A tryptophan, with its broad, flat ring, sits on a helix at one end of the binding site on this RDD domain-containing protein from Exiguobacterium. The rest of the site is mostly helical too, mixing glycines and greasy side chains with charged ones. Our binder is a 92-residue minibinder, and each trial tests one substitution against the working design, the best version so far. Every structure and binding effect here is inferred by computation, and none is measured.

The target: MDGLLKRRIGAGVVDVLVQGIVSGVLEKTLLKRVKNKTVHALITEPAVNCFIETVQLSTGSGQTVGQRLFRIQVVSENGQPLAVKQIAKRIVYRETIAPIKTWKNRKVYLRDGSILPEDEFAGTRVIRKIN

The starting binder: SSPEEEEERESAEIVDAIATVTIAPADEPMAAVEEAAANGDDDEEELDRNLKLLRIYLRLLLFLAPYSDLPGLREYILRVASFILEAIARSS

This is the structural model for those sequences.
């Protein structure tokens, strides 16, 4: 129970670092035309991070790099493969409203870590993946 | 071995991995970004690199904030915040 939440937190930390590195490389090569620092910080960087995670979750085993390292997986509650729209909704909610909702309702959400506010919003859950 | 021993070994492995990643953010991302920019002598590129690192650390702090009641994580959250403040102070 606590193990799943800790794995999820660890995976999130790794993913922040991975996204920072990948977006940094992309900014030097493909995105250097974006000179307005405000536009870059508010629009471009979040969009790049969203794209990176969407690709990771929509391909292969449905896992980000951090999730593969910590042996967890995002699955859809309806039993179908993760839809791109579903993934995008999850990411946007996680980056905006979810931290506040998680903190205010921590007794509910931090009990086992399988469903955080972004998972409720997108219709997903996180499970332990063996192997 | 028992299921309880396996869970404790996995928990210790996870705690070690979290500690490694959390302790290393200051060193490992900074080293990777510095290596990528090693051929650059431009002051503008150095400023952009420093701002990118700051954005990464701020995003990390914001990601961890909802979990601050977890005793093992609180110390790491405070350490990340202290590192950010020191980095800002040294840049001024």
């Amino acid at each position: 129970m606590d193990g799943l939440l800790k794995r999820r937190i660890g995976a999130g930390v790794v993913d922040v670092l991975v996204q920072g590195i990948v977006s940094g490389v992309l900014e030097k090569t493909l995105l250097k035309r974006v000179k307005n620092k405000t536009v870059h910080a508010l629009i471009t960087e979040p969009a790049v991070n969203c794209f990176i995670e969407t690709v990771q979750l929509s391909t292969g085993s449905g896992q980000t790099v951090g999730q593969r390292l910590f042996r967890i997986q995002v699955v859809s509650e309806n039993g179908q493969p993760l839809a791109v729209k579903q993934i995008a909704k999850r990411i946007v909610y996680r980056e905006t409203i979810a931290p506040i909702k998680t903190w205010k309702n921590r007794k509910v959400y931090l009990r086992d870590g399988s469903i955080l506010p972004e998972d409720e919003f997108a219709g997903t859950r996180v499970i332990r993946k063996i192997n | 071995s028992s299921p309880e021993e396996e869970e404790e070994r996995e928990s210790a492995e996870i705690v070690d991995a979290i500690a490694t990643v959390t302790i290393a953010p200051a060193d490992e991302p900074m080293a990777a970004v510095e290596e990528a920019a090693a051929n650059g002598d431009d002051d503008e590129e150095e400023l952009d690199r420093n701002l990118k690192l700051l954005r990464i650390y701020l995003r990390l702090l914001l990601f961890l904030a909802p979990y601050s009641d977890l005793p093992g994580l609180r110390e790491y959250i405070l350490r990340v915040a202290s590192f950010i403040l020191e980095a800002i102070a040294r840049s001024s």

At the outset, the binder's second helix makes most of the contacts. Its I56, L60, F63 and Y67 lie along a target stretch that includes G20, V13, G12 and I9, while its K52, R55 and R59 pair with target glutamates. The binder's first and third helices add contacts alongside.

In the first trial, A65F is predicted to have essentially no effect on binding. The alanine, on the binder's second helix, only grazes the target's W103. Phenylalanine rests against that tryptophan, and the binder's neighboring P66 now meets it too. Two aromatic rings are a reasonable pairing, but the added contact brings no clear gain, so alanine stays.

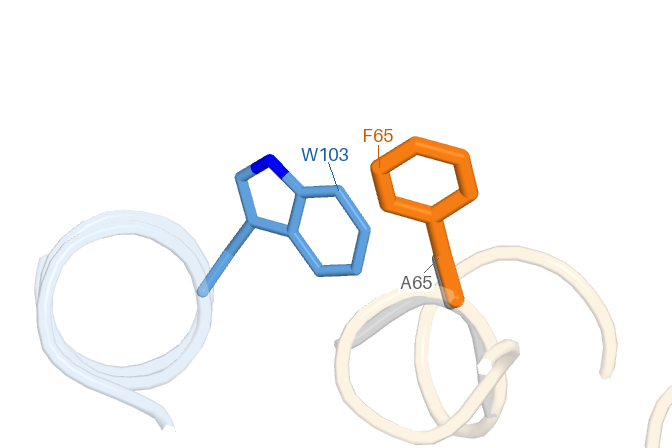
A65F beside the target's W103, with the old side chain in gray, the new one in orange and the target in blue. These views use one predicted model apiece and draw its polar contacts as dashes; a bond that most other predictions lack is treated as absent in the text.

The expected effect of Y67F on affinity is next to none. The binder's tyrosine lies against the target's I9 and L110. Phenylalanine keeps both and reaches the target's L116, while the binder's L70 picks up the target's M1. The hydroxyl appears dispensable among these hydrocarbon neighbors, but removing it offers no advantage, and the working design keeps tyrosine.

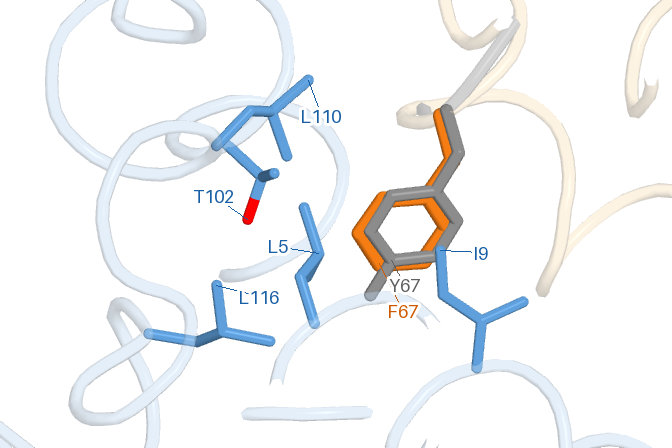
Y67F among the target's L5, I9, T102, L110 and L116.

The modelled interaction between the target and the A37G variant is largely unaffected. Neither alanine nor glycine makes lasting contact with the target from this spot on the binder's first helix. Elsewhere, the binder's I18 and V21 settle against the target's V13 and L17, respectively, with no net benefit. The substitution is set aside.

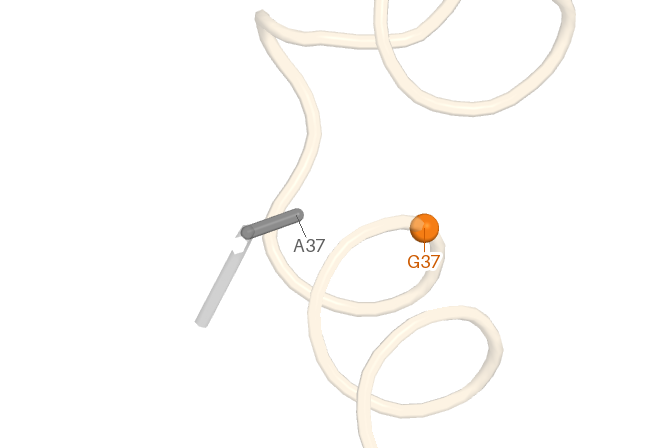
A37G, with the old binder laid onto the new pose and no target residue near enough to draw.

R74L greatly improves predicted binding. Position 74 is on the binder's third helix, and neither side chain has a steady partner on the target. The whole pose shifts, however. The binder's E44 forms a salt bridge with the target's K37, its R59 reaches N49, and its P66 meets W103. Meanwhile, the binder's D69 leaves W103 and its L73 leaves I9. Leucine may change how the binder's own helices sit together, though that is an inference the contacts cannot confirm. R74L joins the working design.

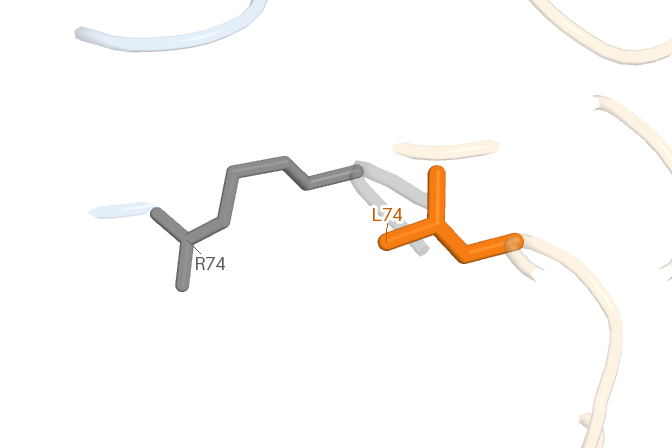
R74L, with the old binder laid onto the new pose and no target residue within drawing range.

The computed effect of L62R on affinity is strongly detrimental. The leucine, on the binder's second helix, has no regular target contact, whereas arginine forms a salt bridge with the target's E95 and a hydrogen bond to its backbone. That looks attractive, but the pose moves. Although the binder's L73 regains the target's I9, its E44 loses K37, its Y67 loses T102, and its S68 loses a backbone hydrogen bond to R106. The new pairing seems to cost more than it returns, so leucine stays.

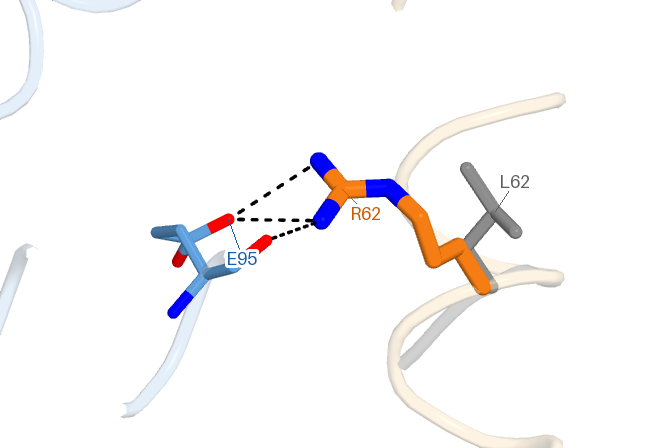
L62R next to the target's E95.

The predicted interaction between the target and the E8I variant benefits. Glutamate at this position on the binder's first helix only brushes the target's M1, R106 and L110. Isoleucine nestles against R106, K107 and L110. Arginine and lysine have long hydrocarbon stems beneath their charged tips, which probably explains why a greasy residue suits this spot. The binder's E5 also gains a salt bridge to the target's K107, while its Y67 slips off T102. The working design now carries E8I/R74L.

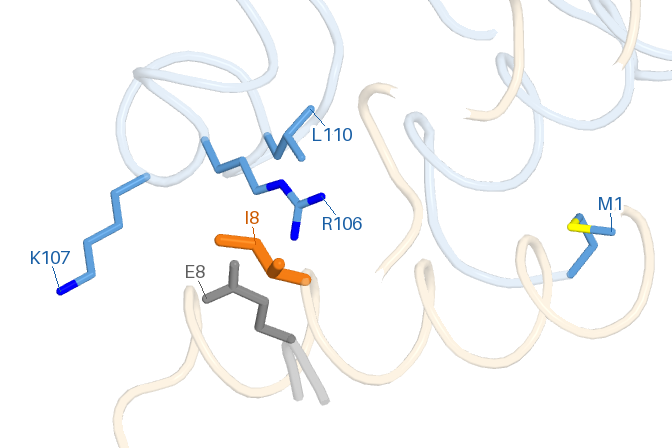
E8I with the target's M1, R106, K107 and L110.

K52H sharply weakens binding in the model. The lysine, on the binder's second helix, stretches across the target's G20, hydrogen-bonds to S23 and forms salt bridges with E27 and E45. Histidine hydrogen-bonds to the backbone of G20 and touches S23 and G24, but no longer engages the glutamates. The binder's I8 also loses the target's R106. Shorter and usually neutral, histidine may gain too little to replace what it gives up. Lysine remains.

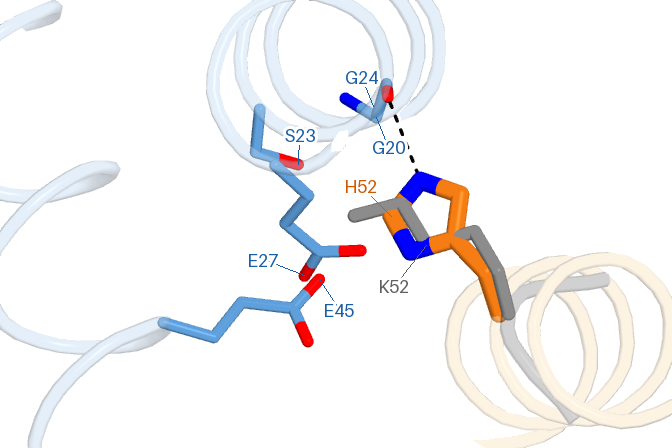
K52H near the target's G20, S23, G24, E27 and E45.

For A65L, the predicted effect on affinity is severely detrimental. The binder's alanine skims the target's W103 and R106, and with leucine there the complex cannot be modelled reliably. Bulk alone is a poor explanation, since phenylalanine is tolerated in the starting design. Leucine's branched shape could matter, or the shifted pose could leave less room. Alanine is retained.

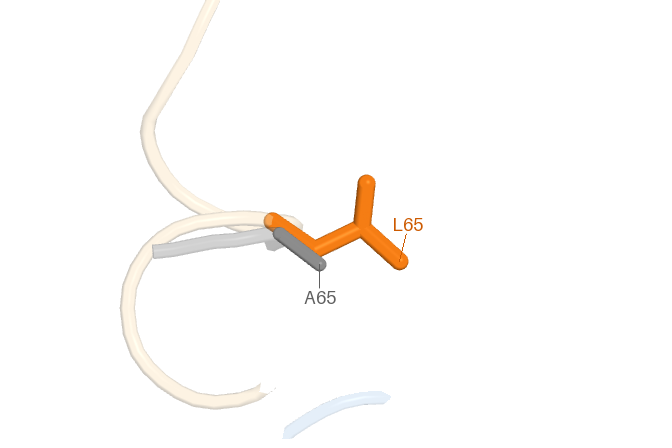
A65L, shown without any target residue because none lies close enough.

The computed interaction between the target and the V15F variant suffers. Valine and phenylalanine both reach from the binder's first helix to the target's I9. With the ring in place, the binder's Y67 recovers the target's T102, but its E7 and E10 lose their salt bridges to K6. The larger side chain may nudge the first helix out of position, and the working design keeps valine.

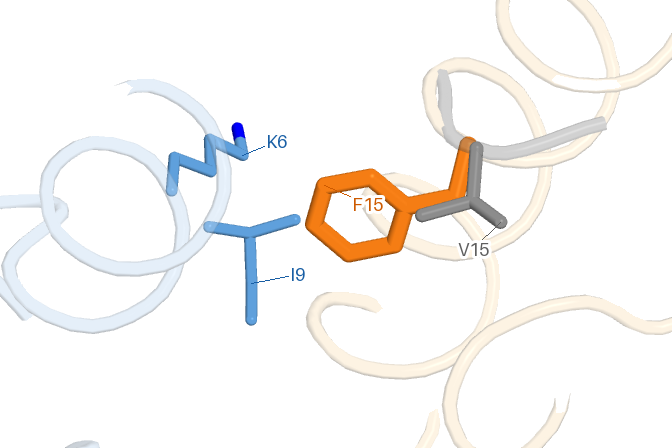
V15F alongside the target's K6 and I9.

I88A leaves predicted binding about where it is. From the binder's third helix, alanine touches the target's K37 just as isoleucine does. The binder's L47 also meets K37, its L85 meets the target's L42, and its R55 hydrogen-bonds to the target's H40. A large side chain seems unnecessary here, but trimming it earns nothing, so isoleucine stays.

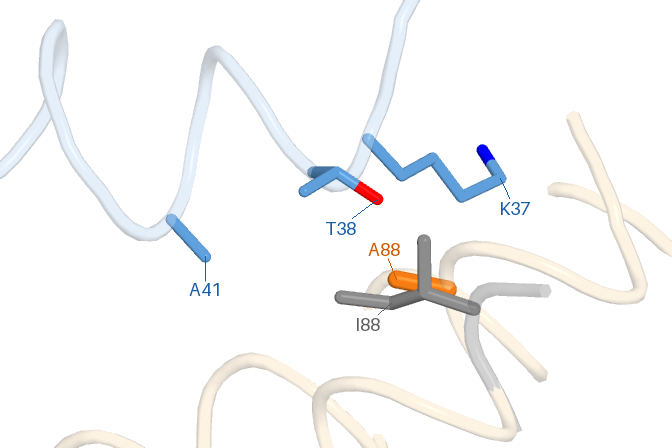
I88A by the target's K37, T38 and A41.

The modelled effect of F63Q on affinity is heavily detrimental. The phenylalanine, on the binder's second helix, covers the target's I9, G12 and V13. Glycine has no side chain, so it leaves a shallow hollow between greasy neighbors that suits a flat ring. Polar, flexible glutamine is probably a poor substitute, and the variant has no dependable placement on the target. Phenylalanine is kept.

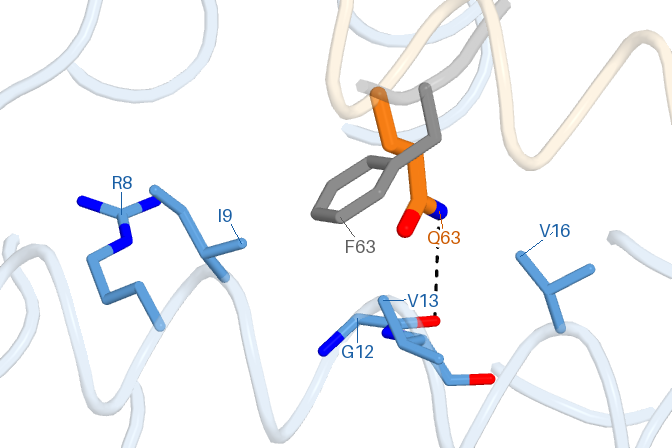
F63Q facing the target's R8, I9, G12, V13 and V16.

The interaction between the target and the K52Y variant is expected to be much the same. Tyrosine gives up the binder lysine's salt bridges to the target's E27 and E45 and its hydrogen bond to S23. Instead, it lies over G20 and G24 and hydrogen-bonds to the G20 backbone. Lost charge therefore cannot be the whole explanation for K52H. Perhaps the larger ring covers the glycines well enough to compensate, where histidine does not. The working design holds on to lysine.

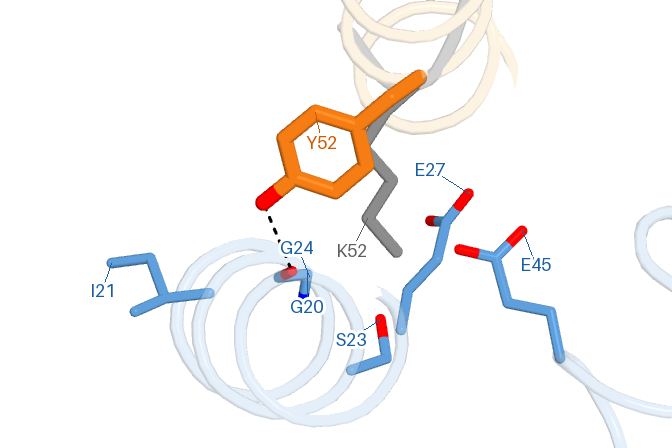
K52Y with the target's G20, I21, S23, G24, E27 and E45.

Y67L is predicted to weaken binding drastically. The binder's tyrosine spans the target's I9 and L110, while the leucine variant yields no trustworthy complex from which to read new contacts. Since phenylalanine is tolerated in the starting design, this position likely needs an aromatic ring's reach or flatness as well as greasiness. Tyrosine stays.

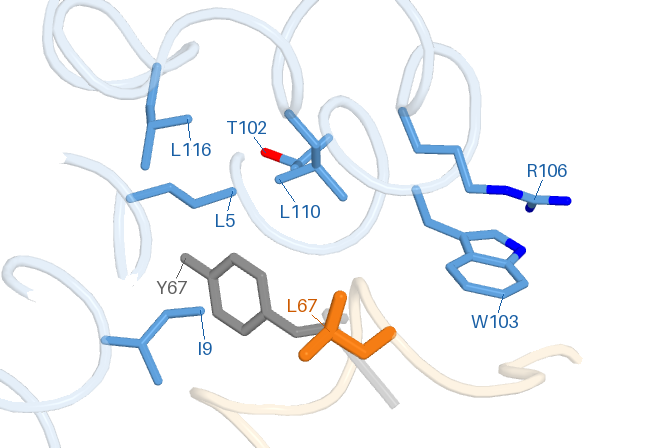
Y67L surrounded by target residues including I9, W103, R106 and L110.

The expected effect of E5N on affinity is detrimental. Near the start of the binder's first helix, glutamate lies along the target's K107 and forms a salt bridge with it. Asparagine, shorter and uncharged, hardly reaches the lysine. Losing that pairing is the simplest explanation, and glutamate is retained.

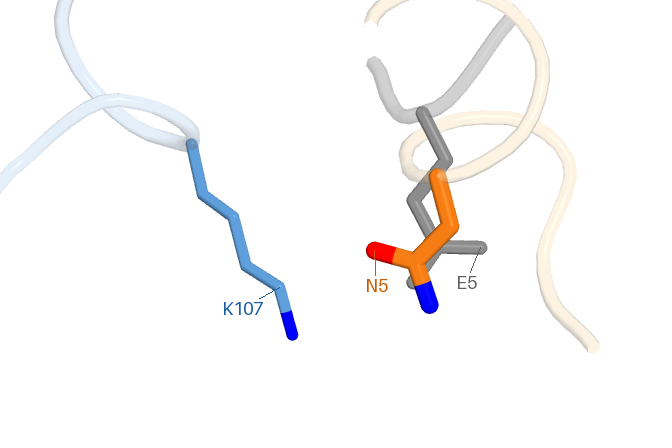
E5N opposite the target's K107.

The modelled interaction between the target and the P66L variant suffers badly. The proline, near the end of the binder's second helix, tucks against the target's P99, T102 and W103, and its backbone hydrogen-bonds to R106. With leucine, the binder's position becomes uncertain. Proline's compact ring and constrained backbone may both help this corner fit, and it stays in the working design.

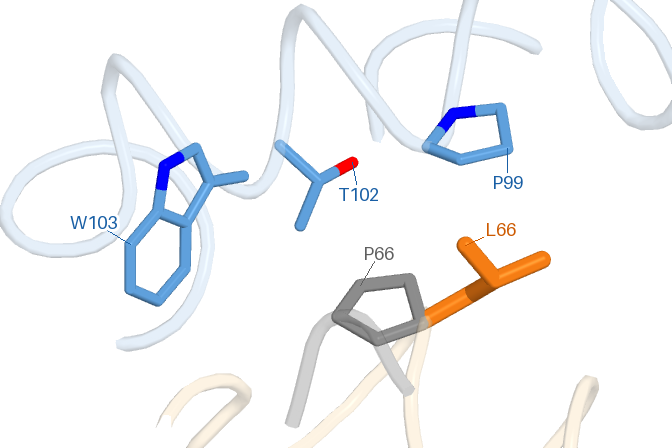
P66L against the target's P99, T102 and W103.

E44D substantially weakens computed binding. Glutamate on the binder's second helix forms a salt bridge with the target's K37. Aspartate has the same charge but is one carbon shorter, and holds no stable contact. Farther away, the binder's E7 and E10 lose the target's K6 and its I8 loses R106, although its Y67 regains T102. Reach appears to matter, and aspartate's lower preference for helices may contribute. Glutamate remains.

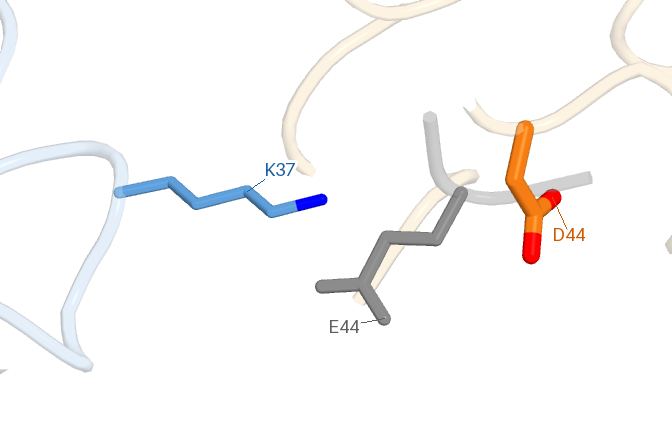
E44D and the target's K37.

The effect of P66Y on affinity is predicted to be strongly detrimental. A tyrosine might seem a natural partner for the target's W103, but replacing the binder's proline, which fits against P99, T102 and W103, again leaves no credible bound arrangement. With leucine and tyrosine faring alike, proline's small size or backbone geometry is the likely requirement. It is kept.

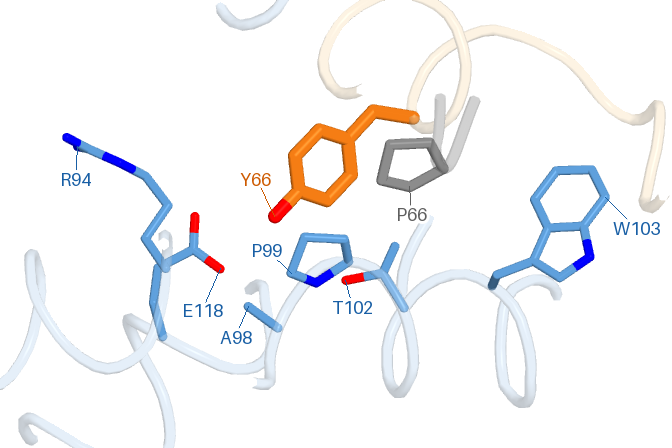
P66Y among target residues including P99, T102 and W103.

The predicted interaction between the target and the I56D variant suffers severely. The isoleucine, on the binder's second helix, sits over the target's G20, and with aspartate the model finds no convincing way to seat the binder. Burying a negative charge against glycine would mean shedding water with no opposite charge to compensate, a plausible cause. Isoleucine stays.

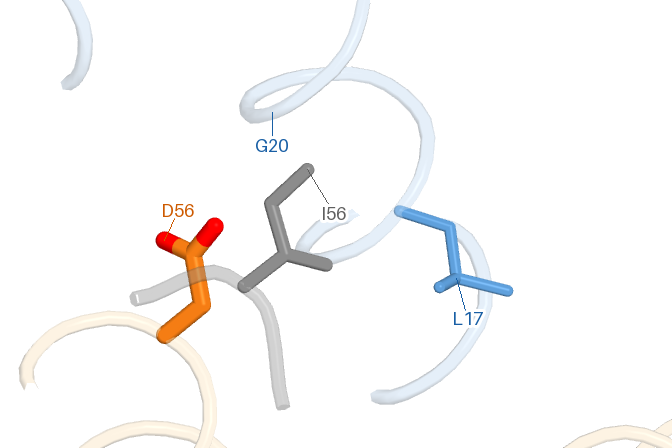
I56D close to the target's L17 and G20.

The best design overall is E8I/R74L, with a confidently modelled interface and predicted binding far better than the starting binder's.

Its sequence: SSPEEEEIRESAEIVDAIATVTIAPADEPMAAVEEAAANGDDDEEELDRNLKLLRIYLRLLLFLAPYSDLPGLLEYILRVASFILEAIARSS

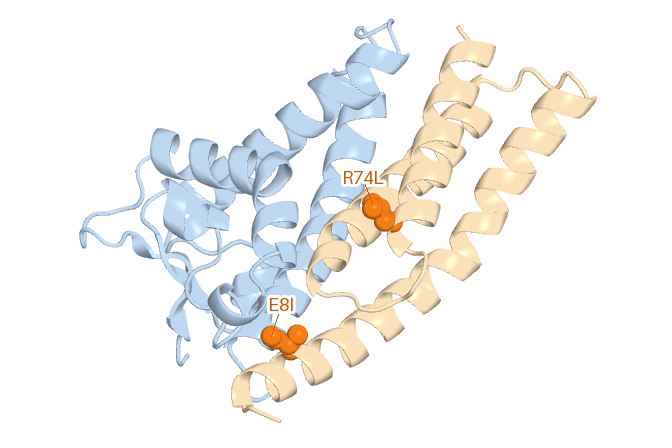
The whole final complex, with the target in pale blue, the binder in pale orange and the substituted side chains at positions 8 and 74 as orange spheres.

What does this target want from a binder? The predictions favor a hydrophobic stripe along the second helix: I56 over the target's G20, L60 against V13 and V16, F63 over I9, G12 and V13, and an aromatic ring at 67 between I9 and L110. They favor proline at 66 beside the target's W103, isoleucine at 8 against R106, K107 and L110, and leucine over arginine at 74, apparently for indirect reasons.

Around that core, they favor glutamates at binder positions 5 and 44, long enough to reach the target's K107 and K37. Position 52 takes either a lysine that reaches the target's glutamates or a tyrosine that covers its glycines. The binder's R55 and R59 also pair with target glutamates, though no trial tests them.

The predictions argue against polar replacements at binder positions 56 and 63, larger side chains at 15 and 66, leucine at 65 or 67, and histidine at 52. They also disfavor arginine at 62, where a new salt bridge comes with the loss of established contacts elsewhere.